# Fitting a nanobody to a VOC domain-containing protein

A phenylalanine sits beside a proline in a short loop between two strands of a bacterial VOC domain-containing protein. This protein is the target, and the binder is a nanobody with three variable loops, CDR1, CDR2 and CDR3. All structures here are computed, and every verdict on binding comes from a prediction about the interface, not a measurement.

Target sequence: MPRLIGPDFIGIQVADLDAARTFYTEVVGLTAAPNGPPGAVVFDTKPIPFAVRTPVVDLDAVDILGHGIAIWFGCDDADALHDHLASRDVPIAFPPKDGPFGRYFAFQDPFGYTITAHTVQEKT

Starting nanobody: QVQLVETGGGLVQPGGSLRLSCAASGFTFSNAFMGWARQVPGKGLEWVSYILSGGIKKYQSSVKGRFTISRDNAKSTVYLQMNSLKPEDTAVYYCARLNPGPDGHFDIEYFKYWGQGTQVTVSS

Here is the predicted structure of the unmutated complex.
């Protein structure tokens, strides 16, 4: 029986690919993969790849990019990551709080996508 | 400490143009979201326009097509070009730094760190 296996790649469209690369590597701390298709930057993220790409839609047509979609990234320490981003004056949507999936907060990237970060524990 | 200083207000006839400037200091301007709000005489404070760190621009419907927001990260300055001015644009205009709300949208209550304001008067 044909079936989906699972979510396996996330891509977002951004108006400025270089600004996005800089933000997601230098500010947020992701590692860009050495290779990727033209017009995109793929990041070496777990459990699935994350990428930014040049737009094929009119990003100005909506008030909130990604409305109705939540993108959650794992991190080692949500409070520390929050403090790091806030100290760099990255806009914070809400500060860290406890939830059923661990300590979490949200920030916005330079294009207005909301990113949720939450503390994950390493499996031993 | 955050400091925002608006300039460029003045008296202008209907149909005229003005360019407002806002010099910013005390924070990482290139990561911050910036905007303009106005206090219309006898009315409350309303947002006018905002610009994200990645260059995405949004406008209140009453000014869309007439006003243009821009930023120069090298000079830590945000601008508002106001064309085709109308008497109802008469207000004190404030530069502000903003954060998103918890749901990722922006409204006047999320405008923070205000300047002193600059008077714009549109009158025959």

Residues are numbered sequentially along each chain, not by an antibody scheme. Each trial edits the best design so far, called the reference, and is compared with it.

## The CDR1 and CDR2 surface

Trial 1 changes L to W at position 52, in CDR2. The starting nanobody has no reliable placement on the target, so the leucine has no contacts to describe. The edit is predicted to be damaging. The variant cannot be placed reliably either, which leaves the result unexplained, and the leucine stays.

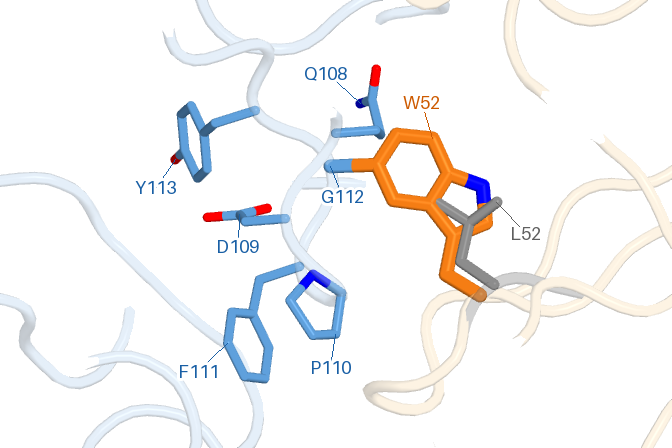
L to W at position 52 is shown with target Q108, P110 and F111, with the old side chain gray, the new one orange and target residues blue. Each close-up shows one of several predicted models, with close polar atoms joined by dashes; the description keeps to bonds found in a majority of the models.

Trial 2 changes F to H at position 33, in CDR1, where the phenylalanine likewise has no assignable partner. This variant is predicted to bind better and becomes the reference. The nanobody now takes a defined position, with its H33 resting against target P91 and hydrogen bonding to target Q108. Histidine probably suits this spot because it keeps a flat ring to lay against proline while adding nitrogens that can pair with a glutamine amide.

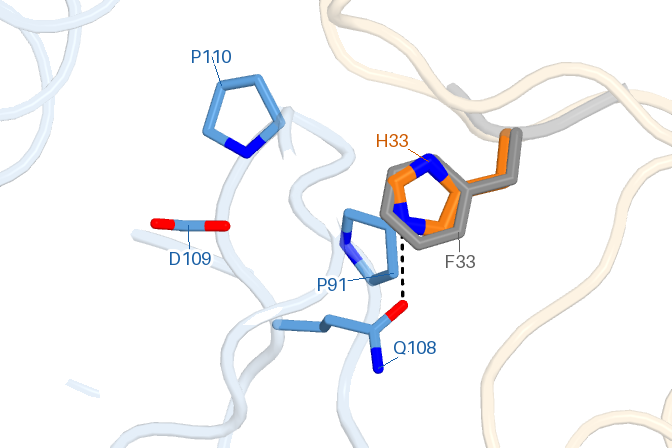
F to H at position 33 is shown with target P91, Q108 and P110.

Trial 3 combines I to V at position 56, in CDR2, with E to K at position 109, in CDR3. The isoleucine lies against target F111, while the glutamate has no lasting contact. The modelled interface improves, and both edits are carried forward. Binder V56 still meets target F111, binder K109 finds no steady partner, and binder S53 gains contact with target P110. A smaller hydrophobic residue may let CDR2 settle closer, but the charge reversal could also contribute.

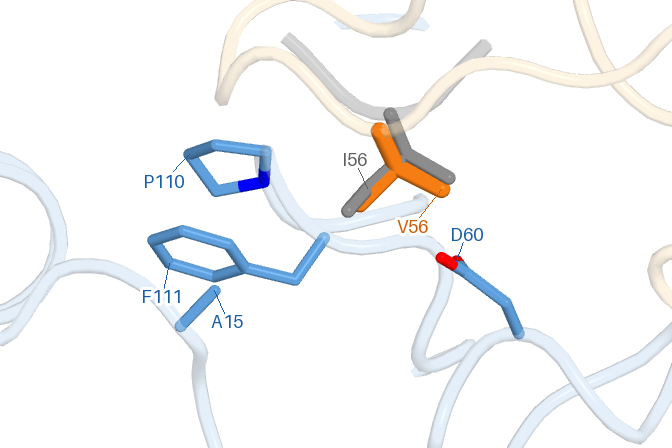
I to V at position 56 is shown with target P110 and F111.

Trial 4 makes three CDR2 edits: G to W at position 54, V to F at position 56 and K to H at position 58. The glycine shares a backbone-to-backbone hydrogen bond with target P110, the valine touches target F111, and the lysine hydrogen bonds to the backbone of target V62. The predicted effect is strongly negative, and the edits are dropped. No dependable binding arrangement remains. Large rings may crowd the target loop, and histidine lacks lysine's reach, but these effects cannot be separated.

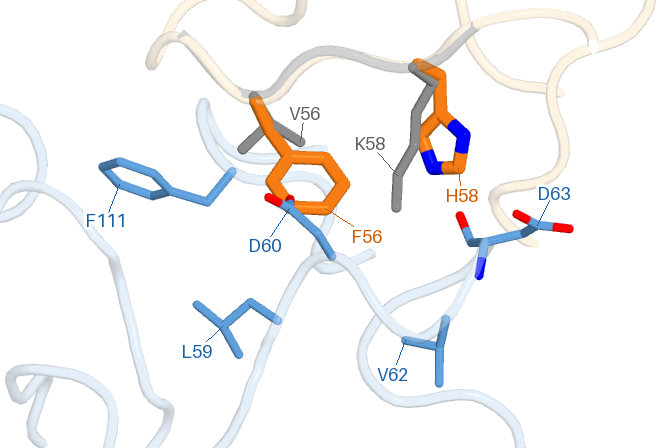
V to F at position 56 and K to H at position 58 are overlaid on the reference pose, with target V62 and F111.

Trial 5 changes H to V at position 33. In the reference, this histidine contacts target P91 and P110 and hydrogen bonds to target Q108. The modelled interface deteriorates sharply, so histidine stays. Valine keeps only the contact with target P91. Nearby, binder L52 replaces S53 against target P110, binder N99 leaves target P91, and binder P100 meets target P91 and I92. This rearranged packing apparently cannot make up for the lost ring and hydrogen bond.

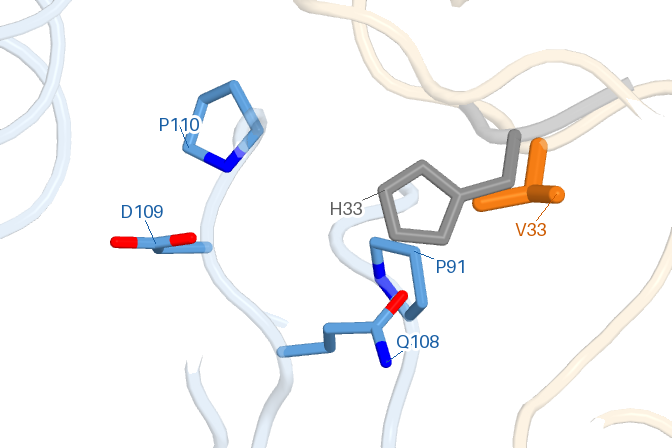
H to V at position 33 is shown with target P91, Q108 and P110.

## Around target Q108 and P110

Trial 6 changes G to N at position 104, in CDR3, where the glycine grazes target I64, Q108 and T114. The variant is predicted to bind much worse and is set aside. Its position on the target becomes uncertain. There may be too little room for a side chain here, or the loop may need a backbone shape that favors glycine.

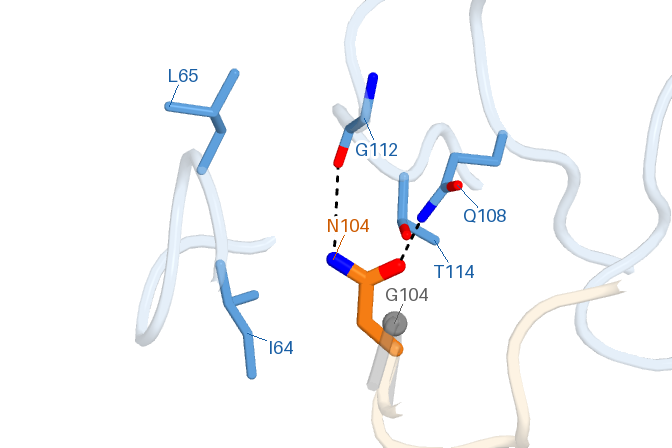
G to N at position 104 is shown with target I64, Q108 and T114.

Trial 7 changes H to E at position 33, replacing the ring that meets target P91, P110 and Q108. The edit is predicted to be severely damaging, and the reference stands. The variant has no reliable placement. Glutamate can accept hydrogen bonds, so polarity alone seems insufficient. Taken with phenylalanine and valine, it suggests that this position favors a ring and a hydrogen-bonding group in the same side chain.

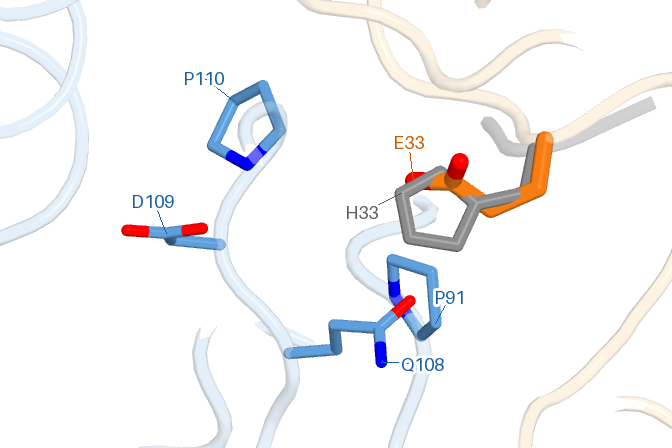
H to E at position 33 is shown with target P91, Q108, D109 and P110.

Trial 8 combines G to K at position 54, V to G at position 56 and F to L at position 106. The old residues engage target P110, F111 and Q108, respectively. Predicted binding is far worse, and none of the edits is kept. The model no longer settles on a convincing complex. A side chain at position 54 could disturb the backbone hydrogen bond, while the other edits remove packing surface, so several causes are plausible.

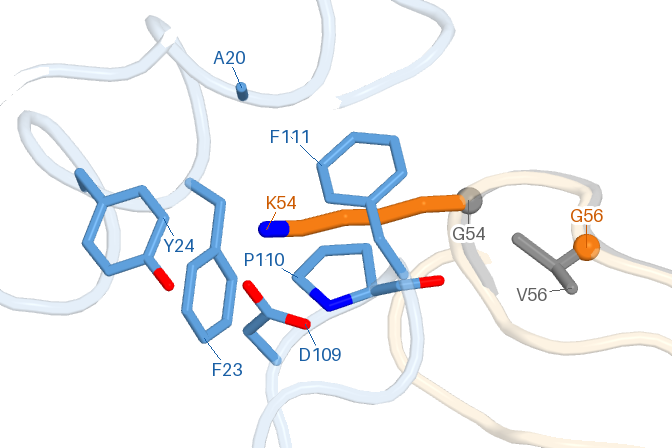
G to K at position 54 and V to G at position 56 are overlaid on the reference pose, with target P110 and F111.

## Along the target segment from R88 to P91

Trial 9 changes T to R at position 28, A to R at position 32 and G to S at position 54. The threonine lies against target D89 and hydrogen bonds to it through both backbone and side chain. The alanine brushes the same aspartate, and the glycine bonds to target P110. Together the edits are predicted to be highly damaging and are discarded. The nanobody loses its defined position. Arginine might seem a natural partner for aspartate, but its bulk may spoil a close fit, and the serine could equally be responsible.

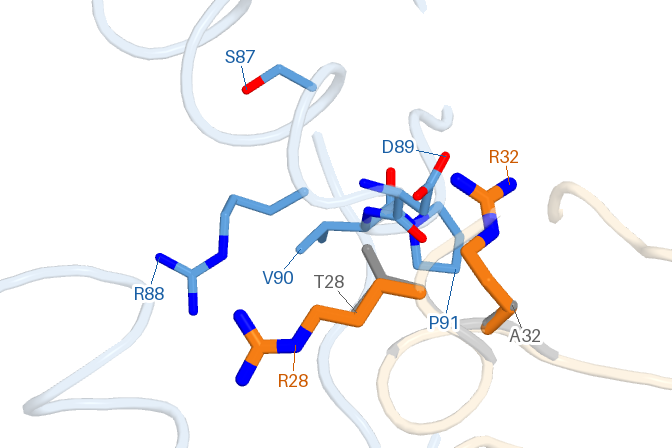
T to R at position 28 and A to R at position 32 are overlaid on the reference pose, with target R88 and D89.

Trial 10 pairs N to D at position 31 with K to R at position 58. The asparagine hydrogen bonds to the backbone of target R88 and touches target V90, while the lysine bonds to the backbone of target V62. The modelled interface deteriorates greatly, leaving the reference unchanged. No trustworthy placement survives these seemingly conservative edits. Aspartate cannot donate a side-chain hydrogen bond as asparagine does, and arginine has a broader tip than lysine. Either difference might matter.

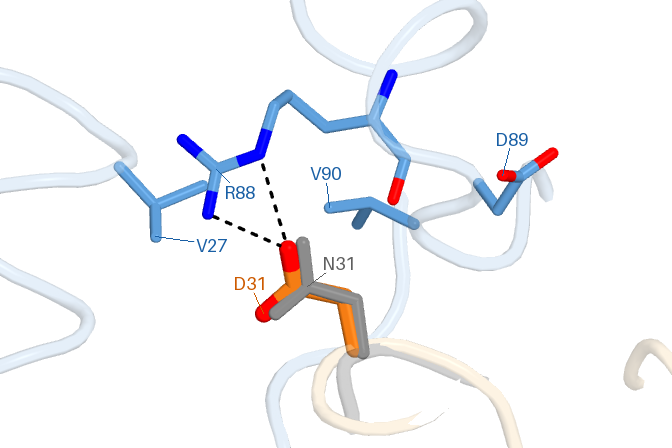
N to D at position 31 is shown with target R88, D89 and V90.

Trial 11 changes N to D at position 99, a CDR3 residue that rests against target P91. The predicted effect is positive, and the variant becomes the reference. Aspartate has nearly the same shape and keeps the same contact, so the contacts do not explain the gain.

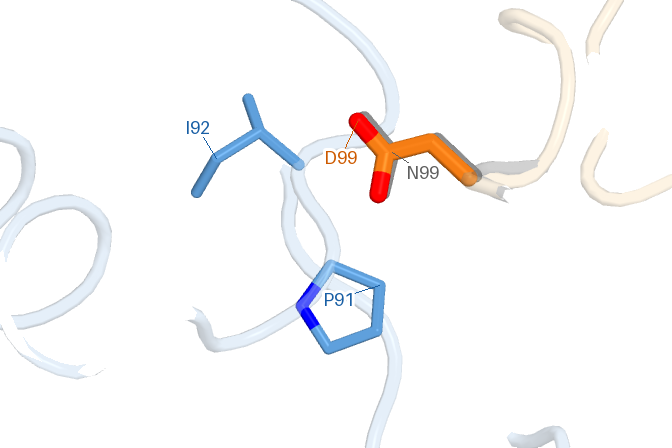
N to D at position 99 is shown with target P91 and I92.

## The middle of CDR3 and the anchors on either side

Trial 12 changes D to E at position 103, where the aspartate only skims target I64. The edit is predicted to be tolerated, with about the same result as the reference, and is not adopted. Glutamate makes the same faint contact, and binder P100 gains packing against target I92. Such a peripheral position probably has room for either acidic side chain.

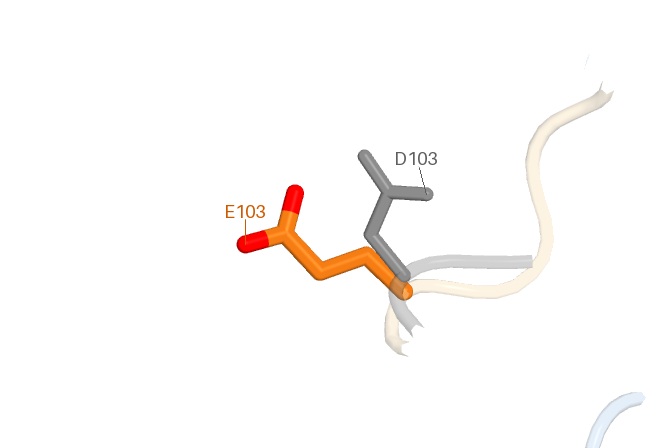
D to E at position 103 is shown with no target residue close enough to be drawn.

Trial 13 combines G to R at position 54 with R to S at position 97. The glycine bonds to the backbone of target P110, and the original arginine lies against target D89, forming a salt bridge. The variant is predicted to bind far worse and is dropped. It cannot be positioned with confidence. Serine cannot supply a salt bridge, but the cost of that loss is entangled with the replacement of glycine.

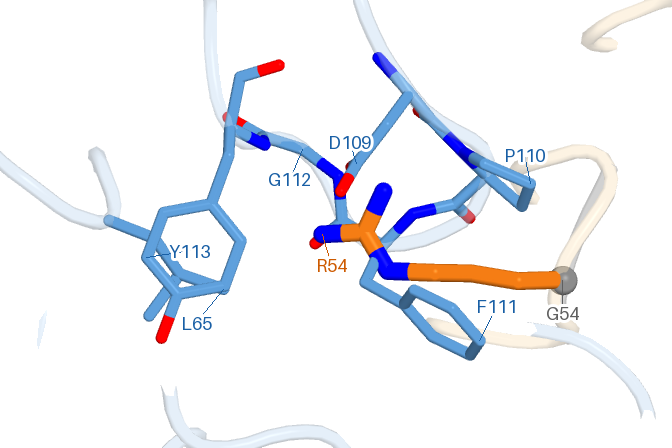
G to R at position 54 is overlaid on the reference pose, with target P110 and F111.

Trial 14 changes G to N at position 54 alone, at the backbone hydrogen bond with target P110. The predicted effect is strongly negative, so glycine remains. Again no reliable complex forms in the model. Glycine probably permits a tight turn or a close backbone approach that side chains hinder. That would also fit the variants carrying tryptophan, lysine, serine or arginine here, and it means their accompanying edits cannot be judged individually.

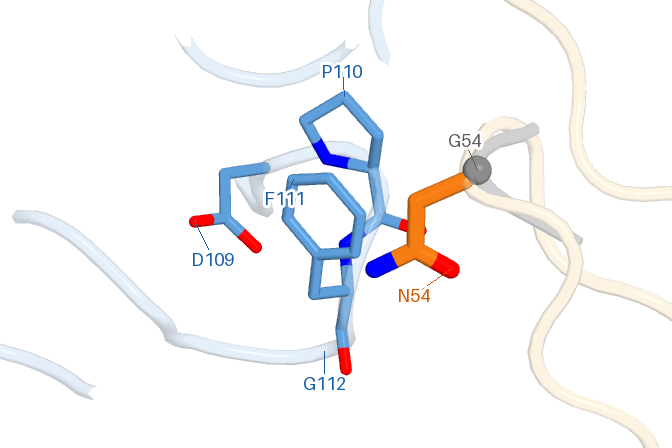
G to N at position 54 is shown with target D109, P110, F111 and G112.

Trial 15 changes P to I at position 102, where the proline lightly touches target A93 and F94. The modelled interface deteriorates severely, and proline is retained. Isoleucine makes no persistent contact, and the backbone of binder G104 loses a hydrogen bond to target Q108. Proline's rigid ring likely holds CDR3 in a shape that presents this bond.

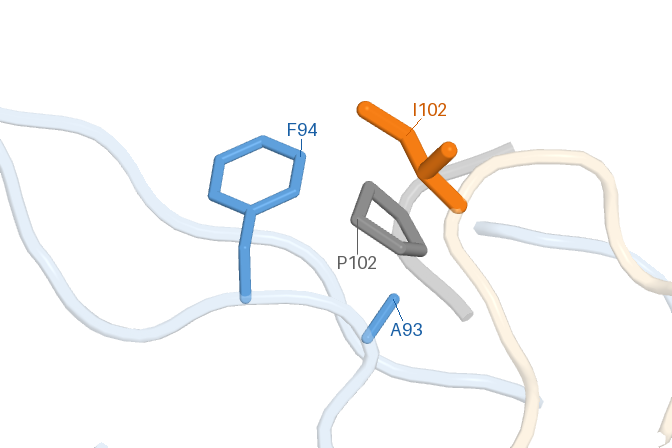
P to I at position 102 is shown with target A93 and F94.

Trial 16 changes D to E at position 103, H to E at position 105 and Y to D at position 110. The aspartate grazes target I64, the histidine packs against it, and the tyrosine has no steady partner. The combination is predicted to be advantageous, and all three edits are kept. Both glutamates only brush target I64, binder D110 has no lasting contact, and binder P100 gains contact with target I92. That gain also appears in trial 12 without benefit, so the contacts do not explain the improvement. The added negative charge may play a part.

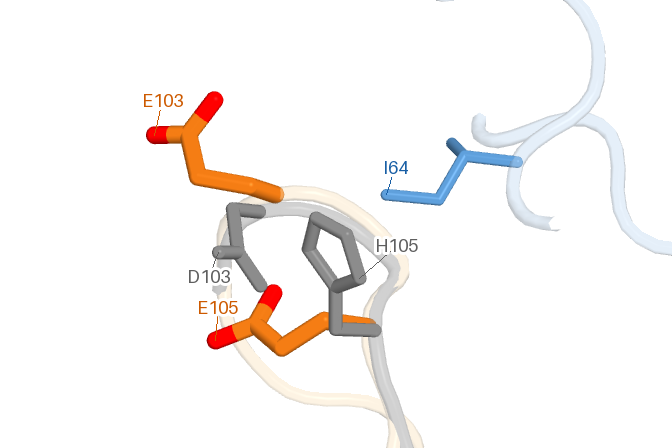
H to E at position 105 and D to E at position 103 are shown with target I64.

## The whole interface

The best design is the variant from trial 16, which carries H33, V56, D99, E103, E105, K109 and D110. It is predicted to bind far better than the starting nanobody, although confidence in its modelled interface is only moderate.

Final nanobody: QVQLVETGGGLVQPGGSLRLSCAASGFTFSNAHMGWARQVPGKGLEWVSYILSGGVKKYQSSVKGRFTISRDNAKSTVYLQMNSLKPEDTAVYYCARLDPGPEGEFDIKDFKYWGQGTQVTVSS

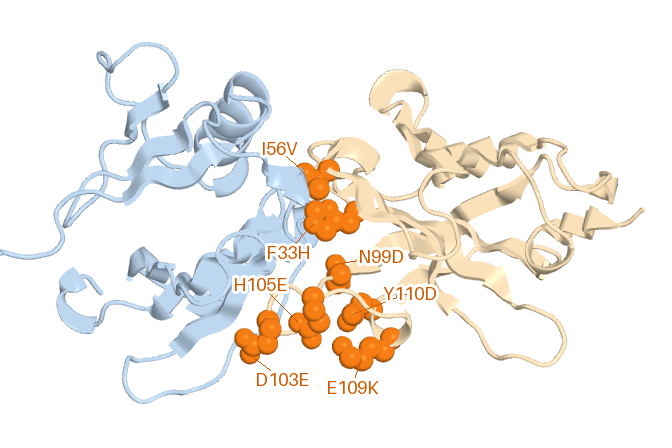
The final complex is shown with the target pale blue, the binder pale orange and side chains that differ from the start as orange spheres.

The predictions favor a binder that surrounds target P91 and Q108 with rings and hydrogen bonds. Histidine at binder position 33 supplies both, and fares better than phenylalanine, valine or glutamate. Binder P100 covers target P91, I92, A93 and Q108, while binder F106 and the G104 backbone also engage that glutamine.

On one flank, the favored design places hydrophobic L52 and V56 against target F111, small S53 against target P110, and the long K58 side chain at the backbone of target V62. On the other, its polar T28 and positive R97 hold target D89, and its N31 amide bonds to the backbone of target R88. These roles rest mainly on modelled contacts, not on isolated edits.

The predictions also favor aspartate at binder position 99 and accommodate acidic residues at positions 103, 105 and 110. They argue against replacing binder G54, which bonds to the backbone of target P110, or binder P102 and G104. These residues offer little contact surface, but they probably give the loops the shapes on which the interface depends.